Mutating a nanobody against a bacterial SIS domain-containing protein

The target was a bacterial SIS domain-containing protein: MKNFFRSFNDSVHQAVGCLVVTNRGGQIIENEQAFRELCGISRGIQEQGRKQYLVGNGASASFANHMALDWTKNGGVPSHAFSDSSLLTAMGNDLGYEEAFSAPLSWYAKSGDLLITISSSGNSPNIIRTIDTARKKGMGVITLSGLRPDNQSRQLGDLNLYTGAKTYGVVECAHQILLHAWLDLFIGIEEWSTGDFQNMRQVRD

The starting nanobody, numbered sequentially along its chain, was: QVQLQESGGGLVQAGGSLRLSCAASGSTSSITGAGWYRQAPGKQREFVAISLLSMIDYAGSVKGRFTISRDNAKNTVYLQMNSLEPEDTAVYYCNVYYGPDSYWGQGTQVTVSA

Nothing was measured in the lab; all structures and effects on binding are computed predictions.

The first design made two mutations in CDR1, I31F and T32V, and scored far above the starting nanobody. Thr32 had rested against the target's Arg36 and Glu37, while Val32 met Glu37, Gly40 and Ile41. Replacing a hydroxyl with a methyl may suit this partly nonpolar stretch of helix. Position 31 made no consistent contact either way, though its contribution could not be ruled out. This design became the baseline.

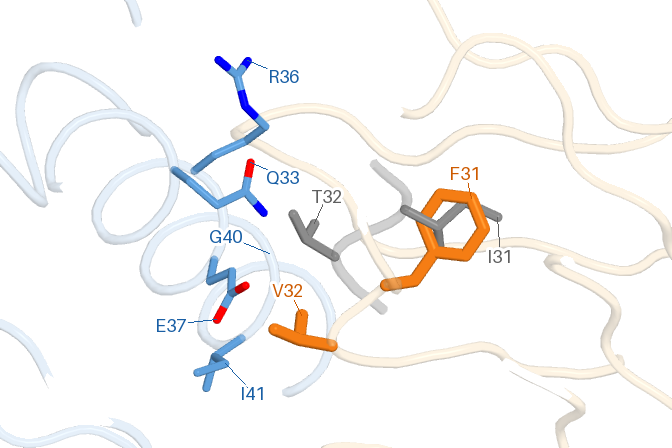
T32V and I31F near target Arg36, Glu37, Gly40 and Ile41, with old side chains gray, new ones orange and target residues blue. These views use one predicted model apiece and draw its polar contacts as dashes; the text counts only contacts that most of the models share.

Next came L52I in CDR2 and Y97L in CDR3, and predicted binding improved. Position 52 traded the target's Gly44 and Ile45 for Ile41. Tyr97 had covered target Gly40, Arg43, Gly44 and Glu47, hydrogen bonding to the last, whereas Leu97 lay against Arg43. The reduced contact did not readily explain the gain. Both mutations were kept.

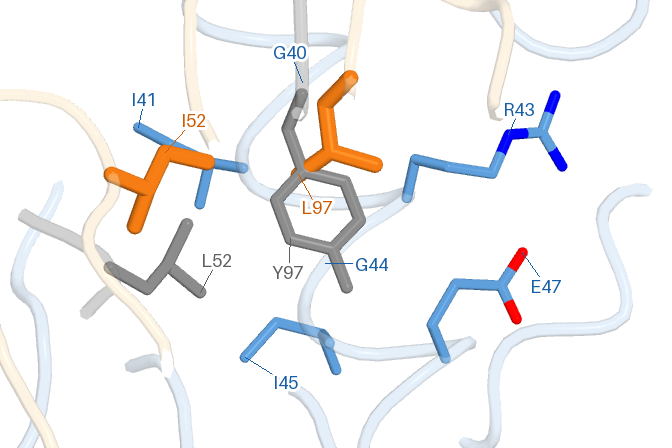
Y97L and L52I with target Ile41, Arg43, Gly44, Ile45 and Glu47.

With A34M in CDR1 and S54D in CDR2, predicted affinity was higher. Ser54 had grazed the target's Asp158, and neither new side chain held a consistent contact. Any benefit may have been indirect, since the binder's Val32, Met55 and Leu97 gained contact with target Gly40, Gly140 and Gly44, respectively. Both mutations joined the baseline.

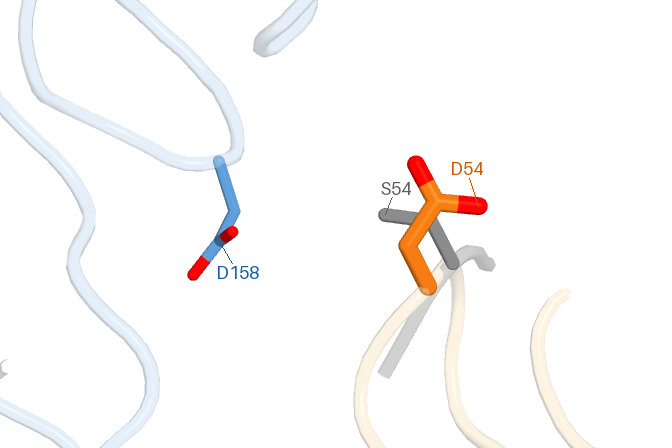
S54D beside target Asp158.

The CDR2 pair I52T and L53T scored far below the baseline. Leu53 had nestled against the target's Ile41 and Leu159, with the binder's Ile52 brushing the helix nearby. The nanobody now sat differently, with Thr52 hydrogen bonded to target Gln152 and Thr53 just reaching it. Smaller, more polar side chains probably served the original hydrophobic patch poorly.

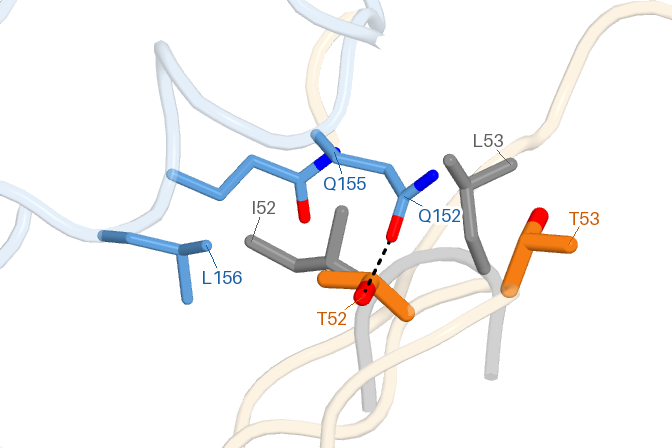
I52T and L53T near target Gln152, Gln155 and Leu156, with the old binder overlaid on the new pose.

Combining V32G with L97Y reduced predicted binding. Val32 had leaned on the target's Glu37 and Gly40, which glycine, lacking a side chain, only skimmed. Tyr97 kept leucine's partners and added target Glu47, but the pose shifted and the binder's Leu53 left target Leu159. Neither mutation was kept.

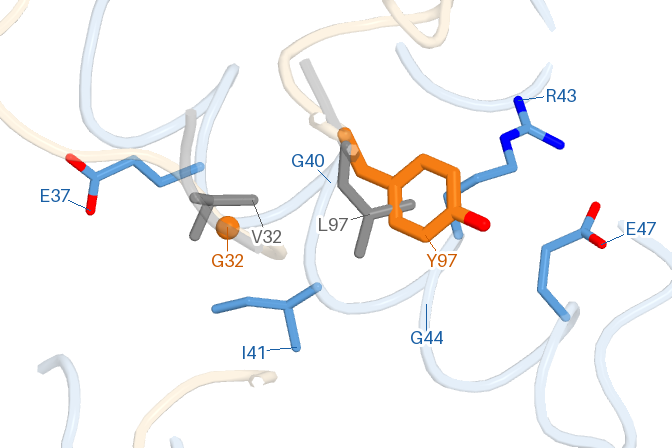
L97Y and V32G with target Glu37, Gly40, Arg43, Gly44 and Glu47.

Pairing V32G with S102A in CDR3 gave much lower predicted affinity than the baseline. Ser102 had touched the target's Arg43 and hydrogen bonded to Glu47, a bond that alanine's side chain cannot make. Losing it along with the valine may have loosened both loops, but the nanobody could not be placed reliably.

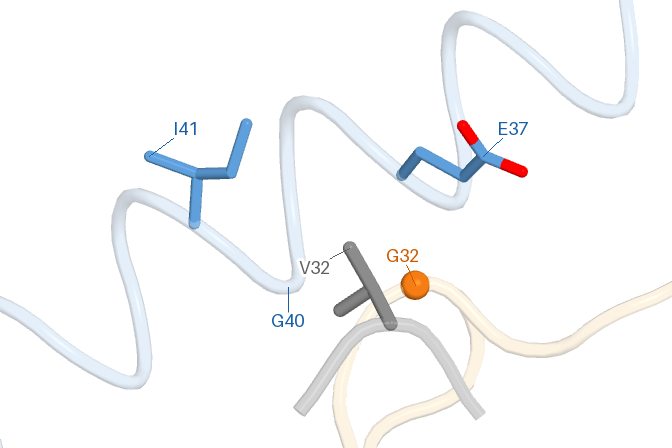
V32G beside target Glu37, Gly40 and Ile41.

On its own, L97Y scored far below the baseline. Like leucine, tyrosine lay against the target's Gly40, Arg43 and Gly44, and it even added a hydrogen bond to Glu47. However, the binder's Tyr37 lost target Glu47, its Ser102 stopped leaning on target Arg43, and its Asp54 approached the like-charged target Asp158. The larger ring seemed to fit at its neighbours' expense, so leucine stayed.

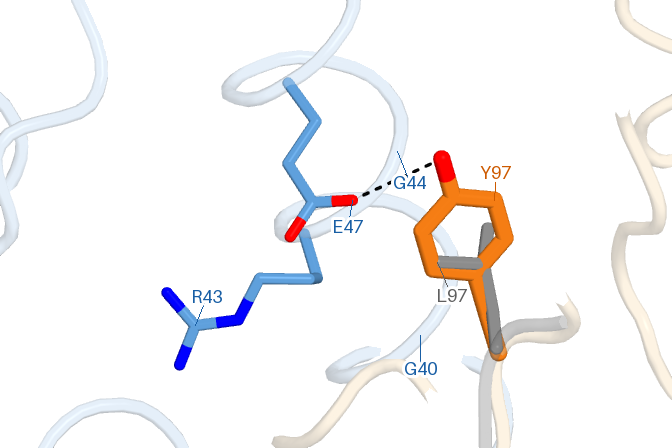
L97Y with target Gly40, Arg43, Gly44 and Glu47.

A design carrying V32Y and I52L had sharply reduced predicted binding. Val32 had sat against the target's Glu37 and Gly40, while Ile52 had made only glancing contacts. No dependable pose emerged. Tyrosine may be too bulky so close to the helix, although its effect was not isolated.

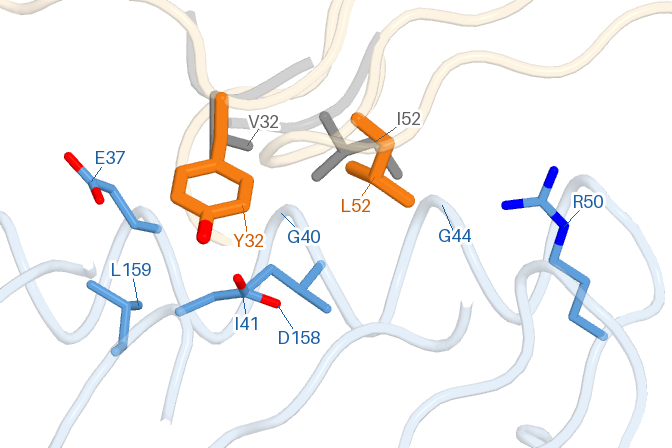
V32Y and I52L near target Glu37, Gly40, Ile41 and Gly44.

When D57I in CDR2 accompanied L97Y, predicted affinity was far lower. Asp57 had formed a salt bridge with Arg50 in a target loop, and the uncharged isoleucine hardly reached that arginine. Tyr97 hydrogen bonded to target Glu47 and Gln48 without rescuing the design. Because L97Y had been costly alone, the price of the lost salt bridge remained unclear.

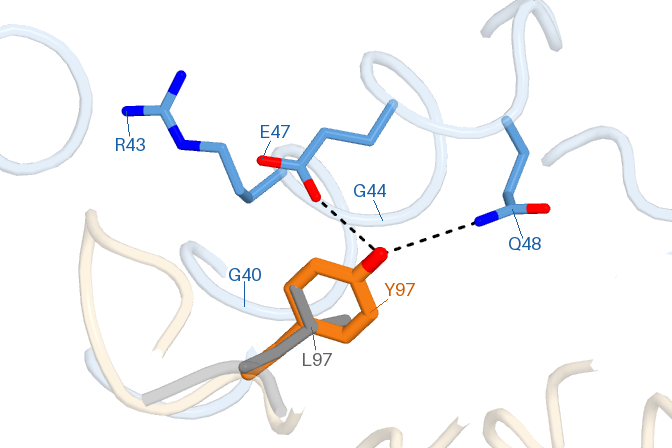
L97Y with target Gly40, Arg43, Gly44, Glu47 and Gln48.

The CDR3 mutation P100Y scored far below the baseline. Proline had contacted the target's Cys39 and Phe186, while tyrosine met Arg36, Cys39 and Leu185. The binder's Asp101 gained a salt bridge to target Arg43, but its Gly99 lost a backbone hydrogen bond to target Gly40, and its Tyr98 came off target Arg36. Proline's rigid ring may have held the loop in a shape that suited the helix.

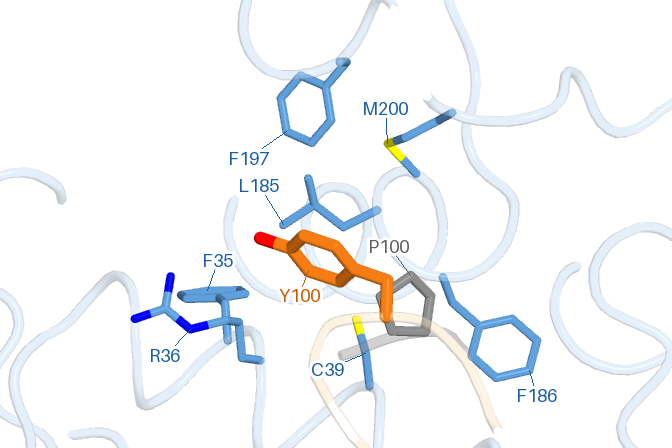
P100Y among target Arg36, Cys39, Leu185 and Phe186.

S30W in CDR1 and I50A in CDR2 together lowered predicted affinity. Ser30 had brushed the target's Gln33, and tryptophan settled against Glu37. Meanwhile, shortening Ile50 removed most of its contact with target Gln48, a loss that may have outweighed anything the tryptophan added.

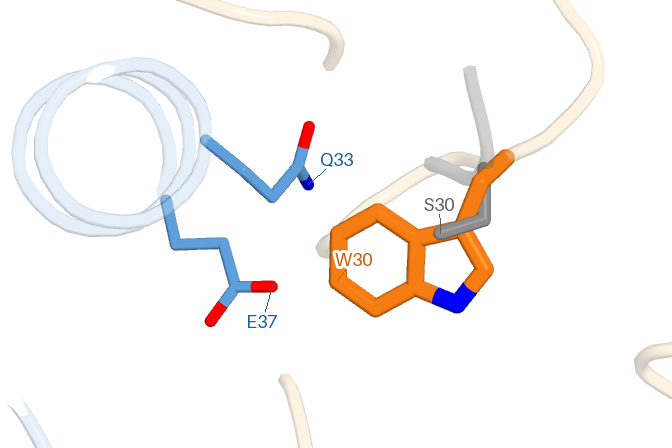
S30W beside target Gln33 and Glu37.

With V32K in CDR1 and M55Q in CDR2, predicted binding was greatly reduced, and the pose was uncertain. Val32 had contacted the target's Glu37 and Gly40, and Met55 its Gly140 and Asp158. Both mutations put polar groups where nonpolar ones had been, and the cost of burying them may have exceeded any attraction between lysine and target Glu37.

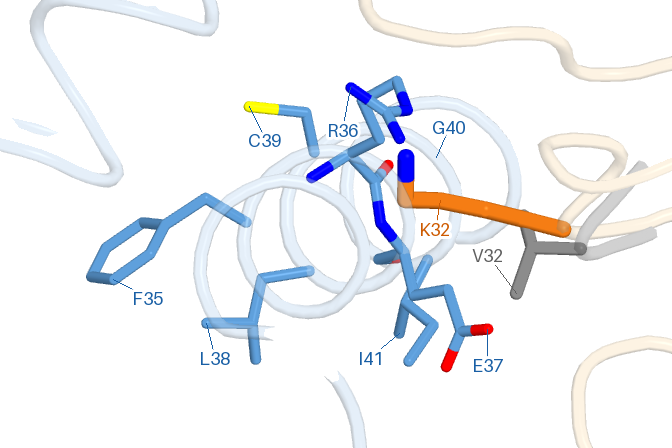
V32K overlaid on the earlier pose, near target Glu37, Gly40 and Ile41.

L53F in CDR2 left predicted binding essentially unchanged. Phenylalanine retained leucine's contacts with the target's Ile41 and Leu159 and added Asp158. The patch apparently accepted a larger hydrophobic side chain without rewarding it, and the baseline kept leucine.

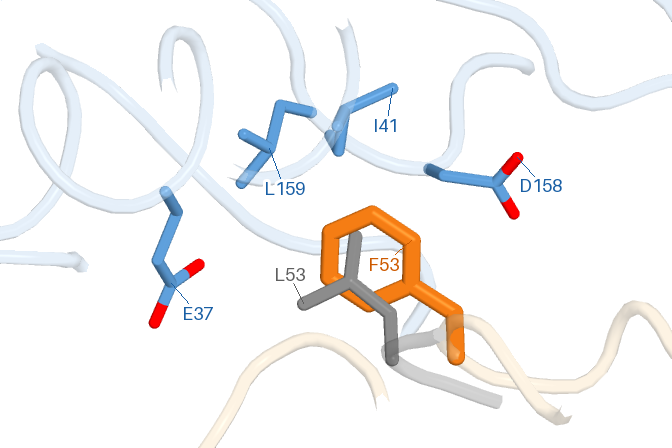
L53F with target Ile41, Asp158 and Leu159.

G33A in CDR1 scored above the baseline. Glycine had made no consistent contact, and alanine only brushed the target's Gly40, but the pose shifted. The binder's Ser29 gained a hydrogen bond to target Gln33, its Val32 moved from target Gly40 to Ile41, and its Ile52 settled on target Gly44, while some other contacts lapsed. The added methyl may have steadied or repositioned the loop. The mutation was carried forward.

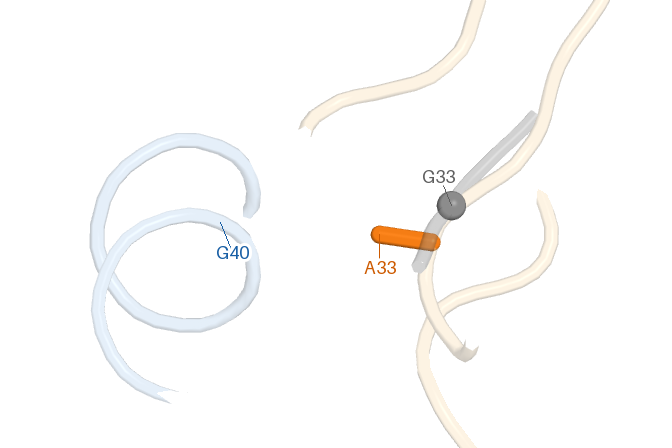
G33A beside target Gly40.

F31M in CDR1 with G99S in CDR3 gave far lower predicted affinity than this new baseline. Phe31 had only grazed the target's Glu37, while Gly99 had hydrogen bonded to target Arg36, backbone to backbone. Such a close approach may favor glycine, but with two mutations and no reliable pose, the cause stayed open.

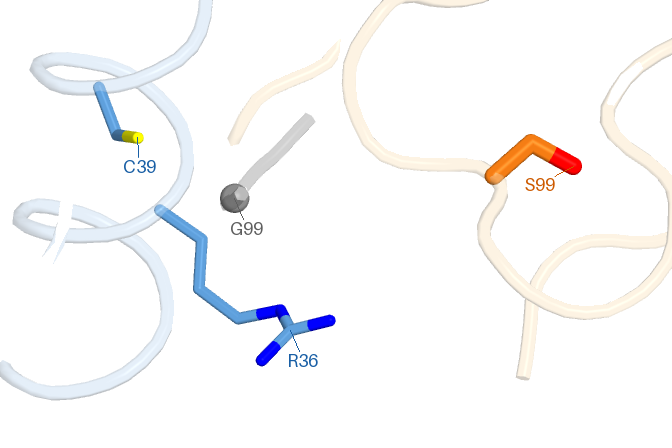
G99S overlaid on the earlier pose, near target Arg36 and Cys39.

L53S strongly reduced predicted binding. Leucine had rested on the target's Ile41 and Asp158, and the serine design found no convincing placement. Serine was probably too short and polar to cover that isoleucine.

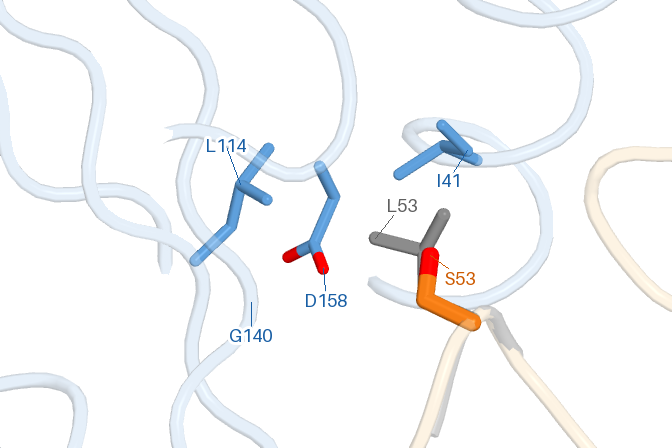
L53S overlaid on the earlier pose, near target Ile41, Leu114, Gly140 and Asp158.

The CDR3 pair Y98Q and G99D scored far below the baseline. Tyr98 had spread across the target's Gln33, Arg36 and Glu37, next to the backbone bond made by the binder's Gly99. The new pose was unresolved, and either losing the broad ring or putting a charged side chain in glycine's place could have been responsible.

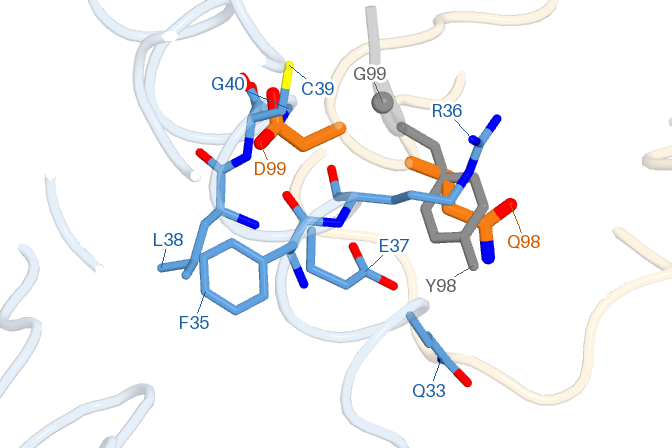
G99D and Y98Q overlaid on the earlier pose, near target Gln33, Arg36 and Glu37.

With L53Y, predicted affinity was much lower. No trustworthy pose showed what became of leucine's contacts with target Ile41 and Asp158. Since phenylalanine had been tolerated, tyrosine's hydroxyl was a plausible culprit, although phenylalanine was tested before G33A shifted the pose.

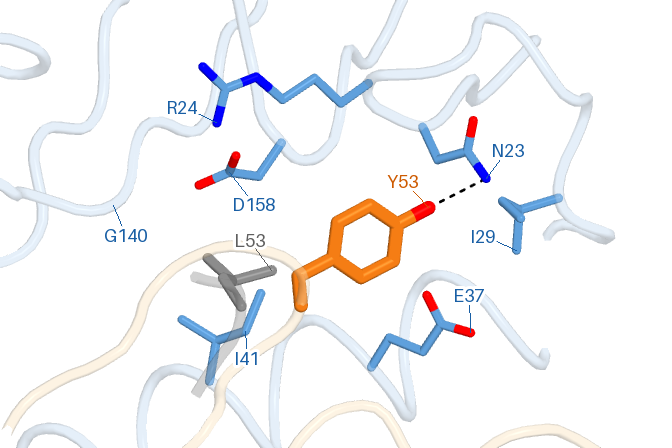
L53Y among target Arg24, Ile41, Gly140 and Asp158.

The best design overall carried I31F, T32V, G33A, A34M, L52I, S54D and Y97L. It scored far above the start, and its interface was predicted with confidence. Its sequence was: QVQLQESGGGLVQAGGSLRLSCAASGSTSSFVAMGWYRQAPGKQREFVAISILDMIDYAGSVKGRFTISRDNAKNTVYLQMNSLEPEDTAVYYCNVLYGPDSYWGQGTQVTVSA

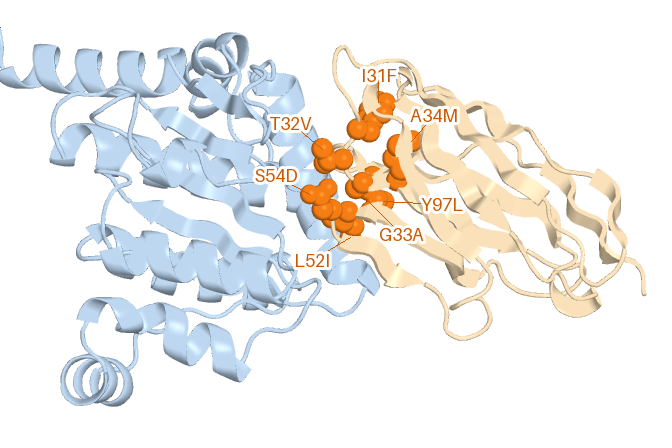
The whole final complex, with the target pale blue, the binder pale orange and side chains that differ from the start as orange spheres.

Against this target, the predictions favor a binder that covers the helical surface from Gln33 to Gln48 with compact nonpolar side chains: Val32, Ile50, Ile52 and Leu97, with Ala33 alongside and the framework's Phe47 on target Gln48. They favor leucine or phenylalanine at binder position 53, against target Ile41. In CDR3 they favor keeping the aromatic Tyr98, the backbone-bonding Gly99 and the rigid Pro100.

Around that core, the best model had the binder's Ser27 and Ser29 hydrogen bonded to target Gln33, and its Met55 against target Gly112, Met139 and Gly140. The binder's Asp54 and Asp57 formed salt bridges with target Arg24 and Arg50, respectively, though Asp54 also lay near the like-charged target Asp158.

The predictions argue most clearly against tyrosine at binder positions 53, 97 and 100, and serine at 53. Paired mutations suggest, less firmly, avoiding glycine, tyrosine or lysine at 32, a shorter side chain at 50, and serine or aspartate at 99. An added hydrogen bond or salt bridge was no guarantee of higher predicted affinity when neighbouring contacts were lost.